# Designing a nanobody against a LOB domain-containing protein

The target was a LOB domain-containing protein from the Juglandaceae.

Target sequence: MMVGSRNASQACASCKYQRKKCDPHCPLAPFFPQHRRKDFMNVHKVFGVRNVLKLTKNLGFKEKSEAMKTMIYQADVRVKDPVGGCCRVISELQNRIKHLEAEYRLLLEQLAVCRVQKQAKAPHLYKQQQL

Starting nanobody, numbered sequentially rather than by an antibody scheme: QVQLVESGGGSVQPGESLRLSCQASGRDFEYYGIAWYRQAPGKQRELVARIRFEDDTAYGDSAWGRFTISRDNTRNTVYLQMTSLNVEDTAVYYCNGFDYNNWDDDDKGRYWGRGTQVTVSS

The predicted pose of the binder on its target:
């Protein structure tokens, strides 16, 4: 079975944009192959390729990969929301959490009322199930 | 300091197969990129195949359809399985590595092996 690509010298998105030959060991090729061109363009627009390399310089590959994933996300959000970026997303999620916590507390109070009402109507059954 | 050692070269007849091995010293081999190059007498060195993490493989035109690159991270080894060899495949084959964990703009993290001779003749 044939696996892999026929053209080993195909440039990654970064090298194609910069019109450079893409070395087989290009540091950016694992993160920005040609099919991820939009992700590269967003990251380049928001951070710049040199700044991405500088920010990740002293990380091992596992940490570099995680940093690249988060920078891609940050760049996408910033492009879509130039003023708020990720801070607006965080604020919206925090407000959602507060709302859900209030709903949860209300449901717990309703459940407690239901349990008291069941105990008052059938106290012998609750004594047998007492924890 | 990483070392790359090629092996498996030798003399074969046209149509036969060989498997080359590139064994790397050092830790975290799974994050190495490995490429095979070859250089025939009087010709420029050319890329034969490269493999990055897992199944990210690619081949040069001369190798496509005949050669297969693979890796075994438990043995810190990359293989080049060569089939249907012909006289034009005669060359010194070099292993070239890149350490994605520990590299810089001054070529730190890039390593070459000494090469292994492959000779195809009748």
């Amino acid at each position: 079975m044939m696996v892999g690509s026929r053209n080993a010298s195909q440039a990654c998105a970064s090298c194609k944009y910069q019109r450079k030959k893409c070395d087989p060991h290009c540091p950016l090729a694992p993160f920005f192959p040609q099919h991820r061109r939009k992700d590269f363009m967003n990251v380049h627009k928001v951070f710049g390729v040199r700044n991405v390399l500088k920010l990740t310089k002293n990380l091992g590959f596992k940490e570099k990969s995680e940093a690249m994933k988060t920078m891609i996300y940050q760049a996408d959000v910033r492009v879509k929301d130039p003023v708020g970026g990720c801070c607006r997303v965080i604020s919206e999620l925090q407000n959602r959490i507060k709302h859900l916590e209030a709903e949860y507390r209300l449901l717990l109070e309703q459940l407690a009322v239901c349990r008291v009402q069941k105990q008052a109507k059938a106290p012998h059954l609750y004594k047998q199930q007492q924890l | 300091q990483v070392q790359l050692v090629e092996s498996g070269g030798g003399s074969v007849q046209p149509g036969e197969s060989l498997r080359l091995s590139c064994q790397a010293s050092g830790r975290d081999f799974e994050y190495y990129g490995i490429a095979w190059y070859r250089q025939a007498p009087g010709k420029q060195r050319e890329l034969v195949a490269r493999i990055r993490f897992e199944d990210d493989t690619a081949y040069g035109d001369s190798a496509w359809g005949r050669f297969t690159i693979s890796r075994d991270n438990t043995r810190n080894t990359v293989y080049l399985q060569m089939t249907s060899l012909n006289v034009e495949d005669t060359a010194v084959y070099y292993c070239n590595g890149f350490d994605y964990n520990n590299w810089d703009d001054d070529d730190k993290g890039r390593y070459w092996g000494r090469g292994t001779q492959v000779t195809v003749s009748s």

All structures and outcomes described here were computed from a structural model and remain plausible predictions, unconfirmed by measurement.

## The CDR3 loop

The first mutant changed binder phenylalanine 98 to leucine and asparagine 101 to aspartate, and it ranked far lower than the start. Phe98 had rested against target His25, while Asn101 had touched target Phe61 and hydrogen-bonded to its backbone. The mutant could not be placed reliably, and neither replacement could be blamed alone. The start remained the template, meaning the best design so far, from which each new mutant was made.

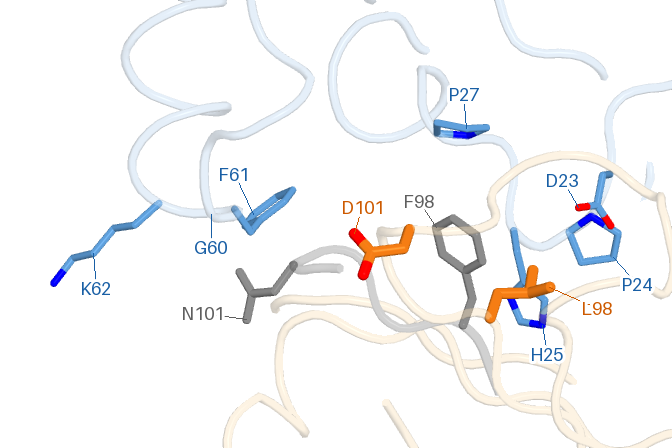
Phenylalanine 98 to leucine and asparagine 101 to aspartate, laid onto the template's pose near target His25 and Phe61, with old side chains gray, new ones orange and target residues blue. Here and below, any dashes link polar atoms that lie close in one sampled model; the text counts only contacts that most of the models share.

Changing asparagine 102 to leucine gave a mutant predicted to bind far more weakly, with no dependable pose. Asn102 had made no lasting contact with the target, so the contacts did not explain the loss. Asparagine adopts turn conformations that leucine tolerates poorly, and it may have shaped the loop.

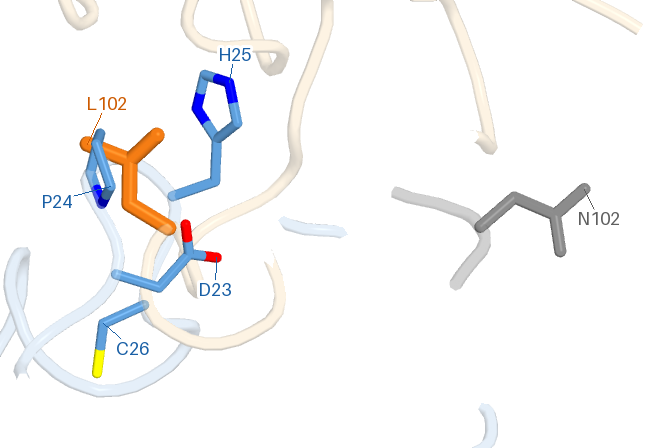
Asparagine 102 to leucine, laid onto the template's pose near target Asp23 to Cys26.

With tryptophan 103 changed to arginine, the design ranked far lower. The indole ring had lain against target Pro27 and Leu53, and no convincing complex emerged without it. In this template, a flexible, charged side chain probably suited that nonpolar patch poorly.

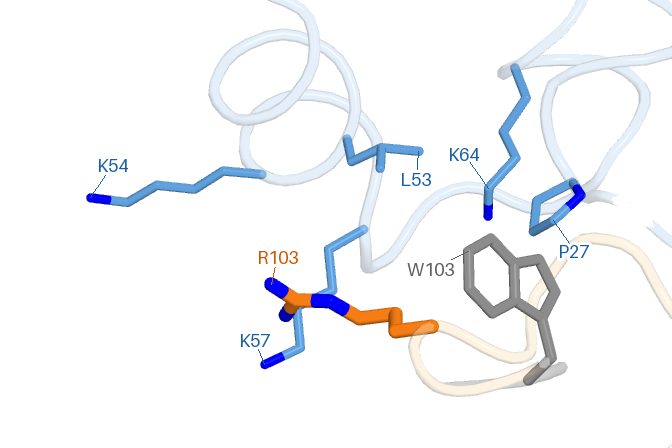
Tryptophan 103 to arginine, laid onto the template's pose near target Pro27, Leu53 and Lys57.

## The CDR2 strand

A double mutant, threonine 57 to glutamine and tyrosine 59 to serine, was predicted to bind much more weakly. Thr57 had hydrogen-bonded to the backbone of target Val3 and Ser5, and Tyr59 had paired backbone to backbone with target Ser5 and Ala8. The mutant's position was uncertain. Threonine and tyrosine both favor extended strands, so their side chains may have held the backbone ready for this pairing.

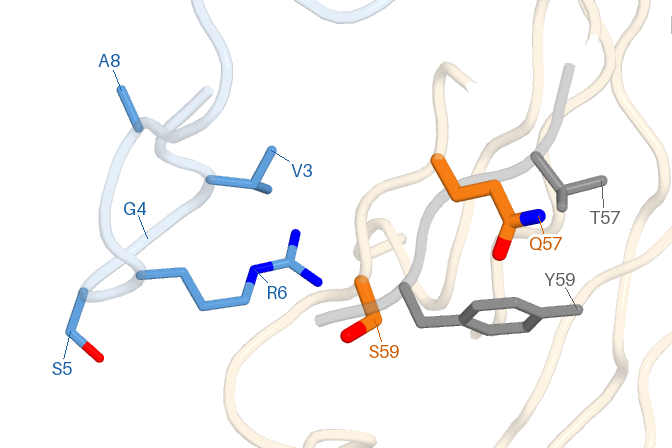
Threonine 57 to glutamine and tyrosine 59 to serine, beside target Val3, Ser5 and Ala8.

## CDR1 and CDR3 around target His25 and Leu53

Glycine 33 to serine, combined with asparagine 101 to aspartate, ranked higher and became the template. Where Gly33 had only grazed target His25, serine lay against it and formed a hydrogen bond. Asp101 left target Phe61 and brushed target Lys57 and Lys64, whose charges complement its own.

Elsewhere, binder Trp103 gained hydrogen bonds to target Thr56 and the Leu53 backbone, while binder Tyr100 lost contacts with target Cys26 and Pro27. The serine's bond offered an appealing explanation, but neither replacement was tested alone.

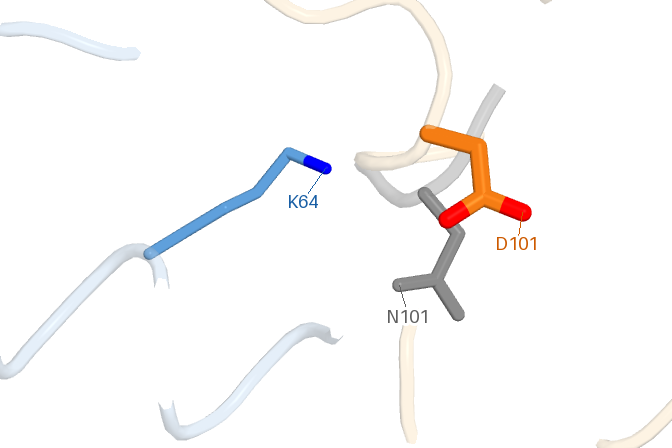
Asparagine 101 to aspartate near target Lys64, with the old binder laid onto the new pose.

Changing tryptophan 103 to asparagine left the ranking about the same, and the template was kept. Tryptophan had touched target Pro27, Phe31, Leu53, Lys64 and Met68, whereas asparagine only skimmed target Lys57, Asn58 and Lys64. New contacts, including binder Ala35 with target Pro24 and binder Arg52 with the target Asp23 backbone, may have compensated. Despite its extensive packing, the ring appeared dispensable in this template.

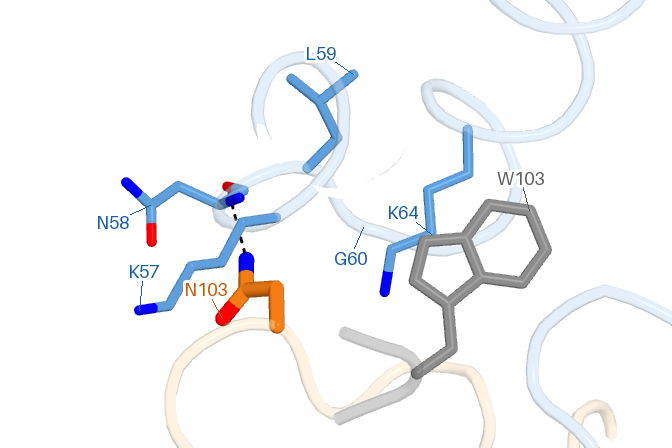
Tryptophan 103 to asparagine near target Lys57, Asn58 and Lys64, with the old binder laid onto the new pose.

The pairing of aspartate 104 to tyrosine with arginine 110 to proline ranked far lower and yielded no reliable complex. Asp104 had formed a salt bridge with target Lys57, and Arg110 another with target Asp23. Losing these charges could have been responsible, as could proline's restriction of the backbone.

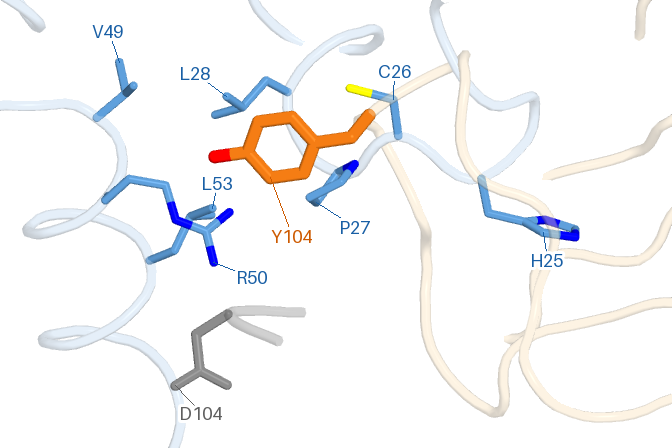
Aspartate 104 to tyrosine, laid onto the template's pose near target Pro27, Arg50 and Leu53.

When tyrosine 100 was changed to methionine, predicted binding became far weaker and the pose uncertain. In this template Tyr100 had leaned only on target Phe61. Methionine is also hydrophobic, which suggested that the rigid ring or its hydroxyl mattered more than nonpolar character alone.

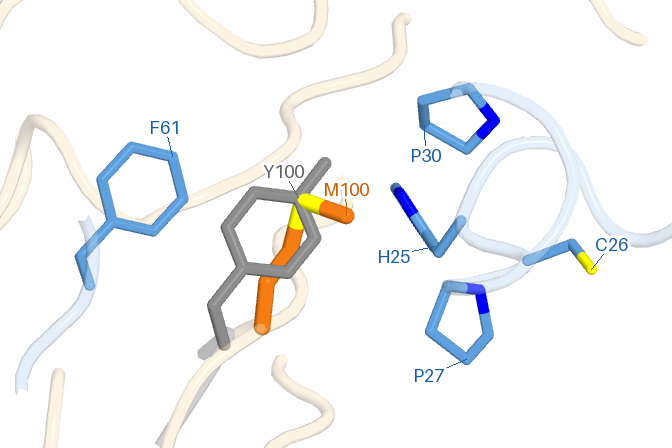
Tyrosine 100 to methionine, laid onto the template's pose near target Pro27, Pro30 and Phe61.

Phenylalanine 98 to leucine, this time with arginine 110 to tyrosine, ranked lower. Both new side chains touched target His25, but the salt bridge to target Asp23 disappeared, and binder Trp103 lost its hold on target Phe31 and Leu53. New hydrogen bonds to the target backbone apparently did not offset these losses.

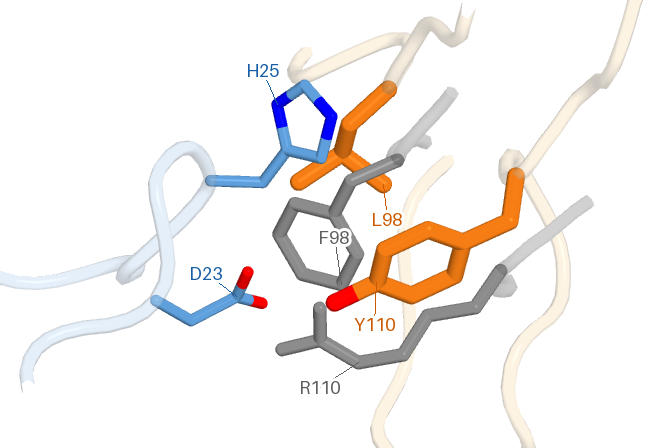
Phenylalanine 98 to leucine and arginine 110 to tyrosine, beside target Asp23 and His25.

The single replacement of phenylalanine 98 to glycine gave a mutant expected to bind far more weakly, with no trustworthy pose. Glycine removed the ring that had covered target His25, and its flexibility may also have loosened the base of CDR3.

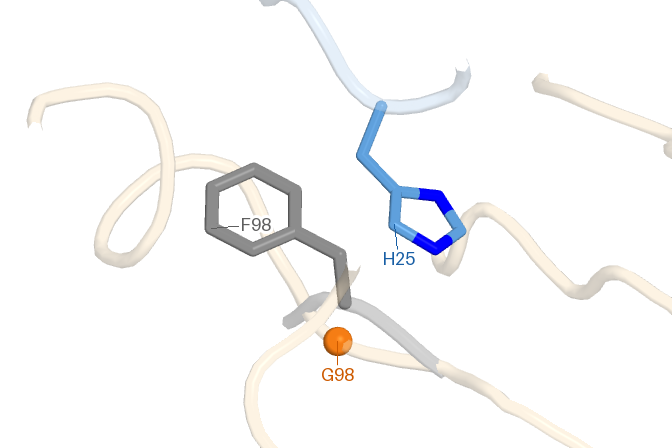
Phenylalanine 98 to glycine, laid onto the template's pose beside target His25.

A mutant changing tyrosine 32 to phenylalanine was predicted to bind more tightly and became the template. Neither residue contacted the target steadily, so removing the hydroxyl presumably acted indirectly. Binder Tyr100 now lay against target His25 and regained hydrogen bonds to the His25 and Cys26 backbone, although binder Ser33 and Trp103 gave up some contacts.

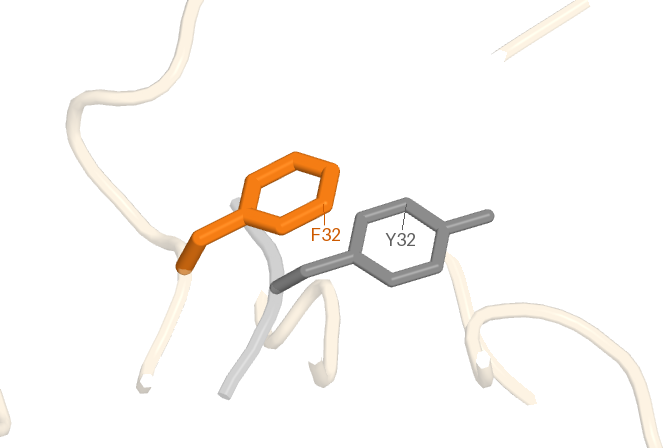
Tyrosine 32 to phenylalanine, with no target residue near enough to be drawn.

Together, tyrosine 59 to lysine and tyrosine 100 to aspartate ranked far lower, and the model found no convincing placement. Tyr59 had touched target Met2 and paired with the nearby backbone, while Tyr100 had nestled among target His25, Cys26, Pro27, Pro30 and Phe61. A short carboxylate would probably fit that largely nonpolar site badly, though the lysine may also have contributed.

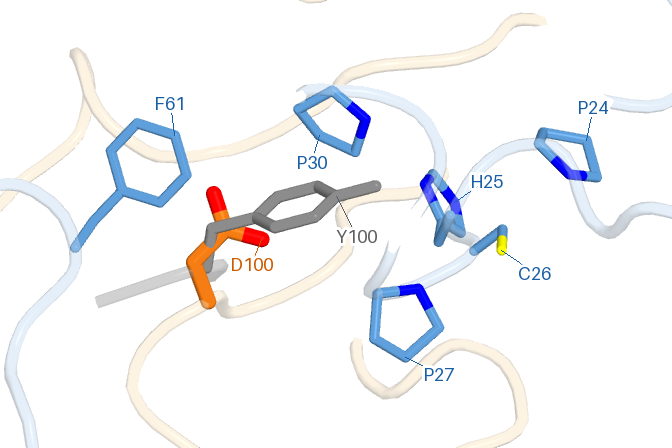
Tyrosine 100 to aspartate, laid onto the template's pose near target His25, Pro27, Pro30 and Phe61.

Changing phenylalanine 98 to tyrosine lowered the ranking. The ring still met target His25, but binder Tyr100 lost its contacts with that histidine, and binder Arg52 lost its hydrogen bond to the target Pro24 backbone. The added hydroxyl may have disturbed the surrounding fit, even though binder Trp103 recovered contact with target Leu53.

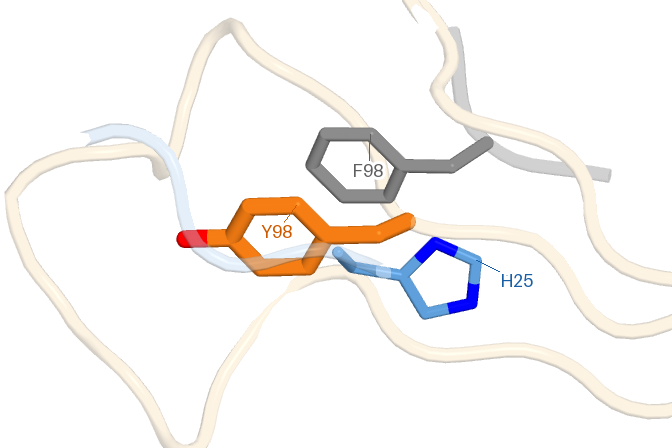
Phenylalanine 98 to tyrosine, beside target His25.

## The surface around target Phe61

Tryptophan 103 to arginine, tried on the current template, was predicted to bind more tightly and was carried forward. By now the tryptophan touched only target Pro27. Arginine reached a different patch, lying against target Gly60 and forming a salt bridge with target Glu63, while binder Tyr31 gained contact with target Lys62.

The same replacement had ranked far lower in the starting design. The intervening changes at binder positions 32, 33 and 101 had perhaps repositioned the loop so that arginine could find an acidic partner.

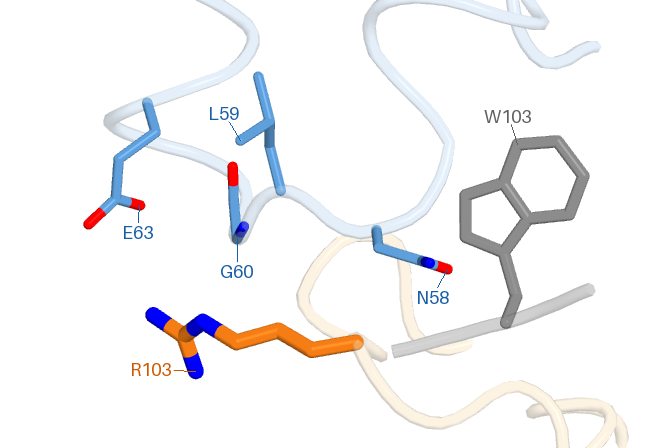
Tryptophan 103 to arginine near target Gly60 and Glu63, with the old binder laid onto the new pose.

With tyrosine 31 changed to serine, the design ranked far lower. Serine still touched target Phe61 but no longer reached Lys62. Binder Tyr100 also lost its packing against target His25, and binder Asp105 its salt bridge to target Lys57. The large ring may have steadied this whole side of the interface.

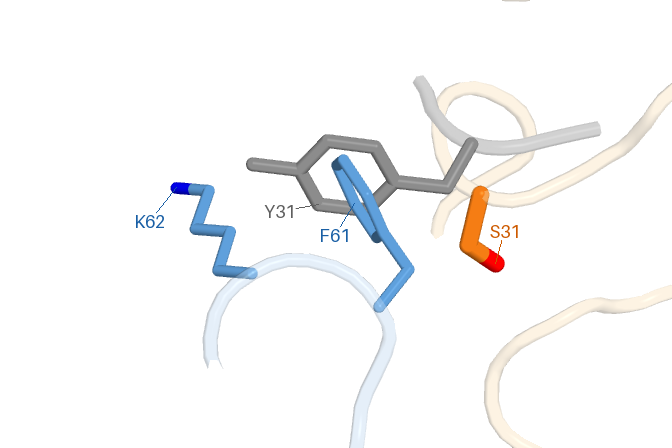
Tyrosine 31 to serine, beside target Phe61 and Lys62.

## The target's N-terminal segment and proline-rich loop

Alanine 58 to glycine made little difference to predicted binding, and the template kept alanine. Both residues made only glancing contact around target Ser5. Hydrogen bonds to the target backbone were rearranged, with binder Arg50 reaching Ala8 and binder Thr57 reaching Ser5 as binder Tyr59 released Asn7. The methyl group seemed to contribute little.

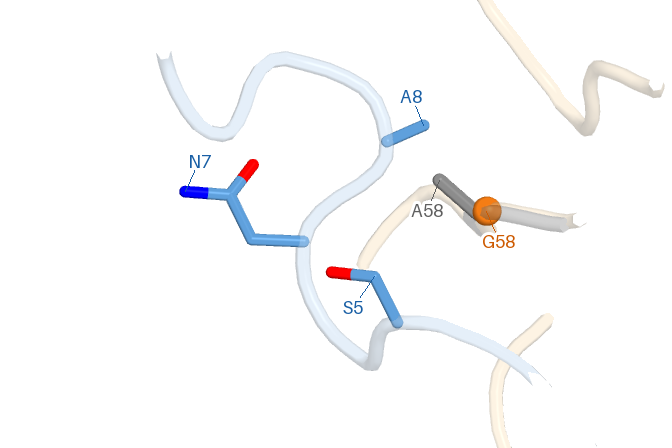
Alanine 58 to glycine, beside target Ser5, Asn7 and Ala8.

Changing tyrosine 100 to glycine produced a mutant that ranked far lower and could not be placed with confidence. It removed the side chain that had bonded to the backbone of target His25 and Cys26 and filled the space beside Pro27, Pro30 and Phe61. As with methionine, the result suggested a need for an aromatic ring with a polar tip.

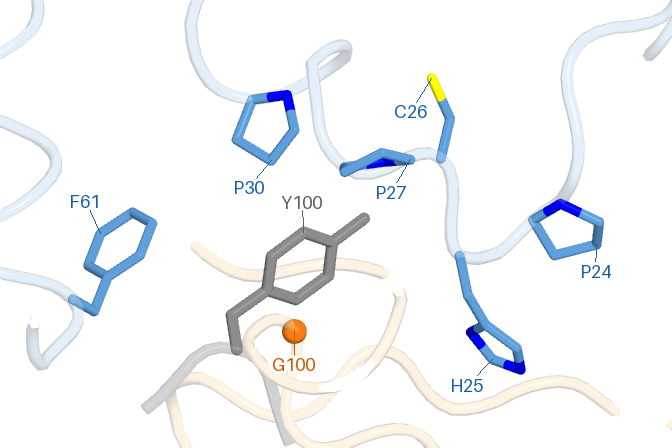
Tyrosine 100 to glycine, laid onto the template's pose near target His25, Cys26, Pro30 and Phe61.

## The whole interface

The best design carried glycine 33 to serine, asparagine 101 to aspartate, tyrosine 32 to phenylalanine and tryptophan 103 to arginine. It ranked far higher than the start, and its interface was predicted with moderate confidence.

Final sequence: QVQLVESGGGSVQPGESLRLSCQASGRDFEYFSIAWYRQAPGKQRELVARIRFEDDTAYGDSAWGRFTISRDNTRNTVYLQMTSLNVEDTAVYYCNGFDYDNRDDDDKGRYWGRGTQVTVSS

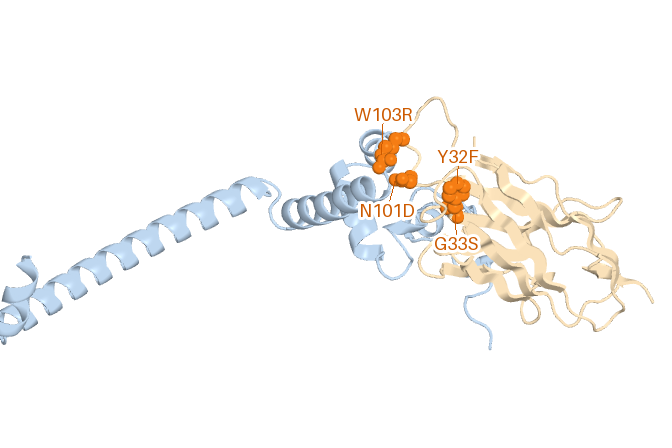
The final complex, with the target pale blue, the binder pale orange and the side chains that differ from the start as orange spheres.

The predictions favored a binder that set aromatic rings against the target's Pro24 to Pro30 stretch and Phe61. Single replacements supported tyrosine at binder position 100, tyrosine at 31 and phenylalanine at 98, while phenylalanine at 32 appeared to help indirectly. Ser33, bonded to target His25, and Asp101 were favored as a pair.

Around this center, binder Arg103, Asp105 and Asp61 met opposite charges on target Glu63, Lys57 and Arg6, respectively, although Arg103 was favored only after the other changes. Binder Tyr59 and Trp64 held the target's N-terminal segment through backbone pairing and packing, and position 58 accepted alanine or glycine.

The predictions argued against removing the rings at binder positions 31, 98 and 100, adding a hydroxyl at 98, or putting leucine in place of Asn102. They also disfavored the paired replacements tried at 57 and 59 and at 104 and 110.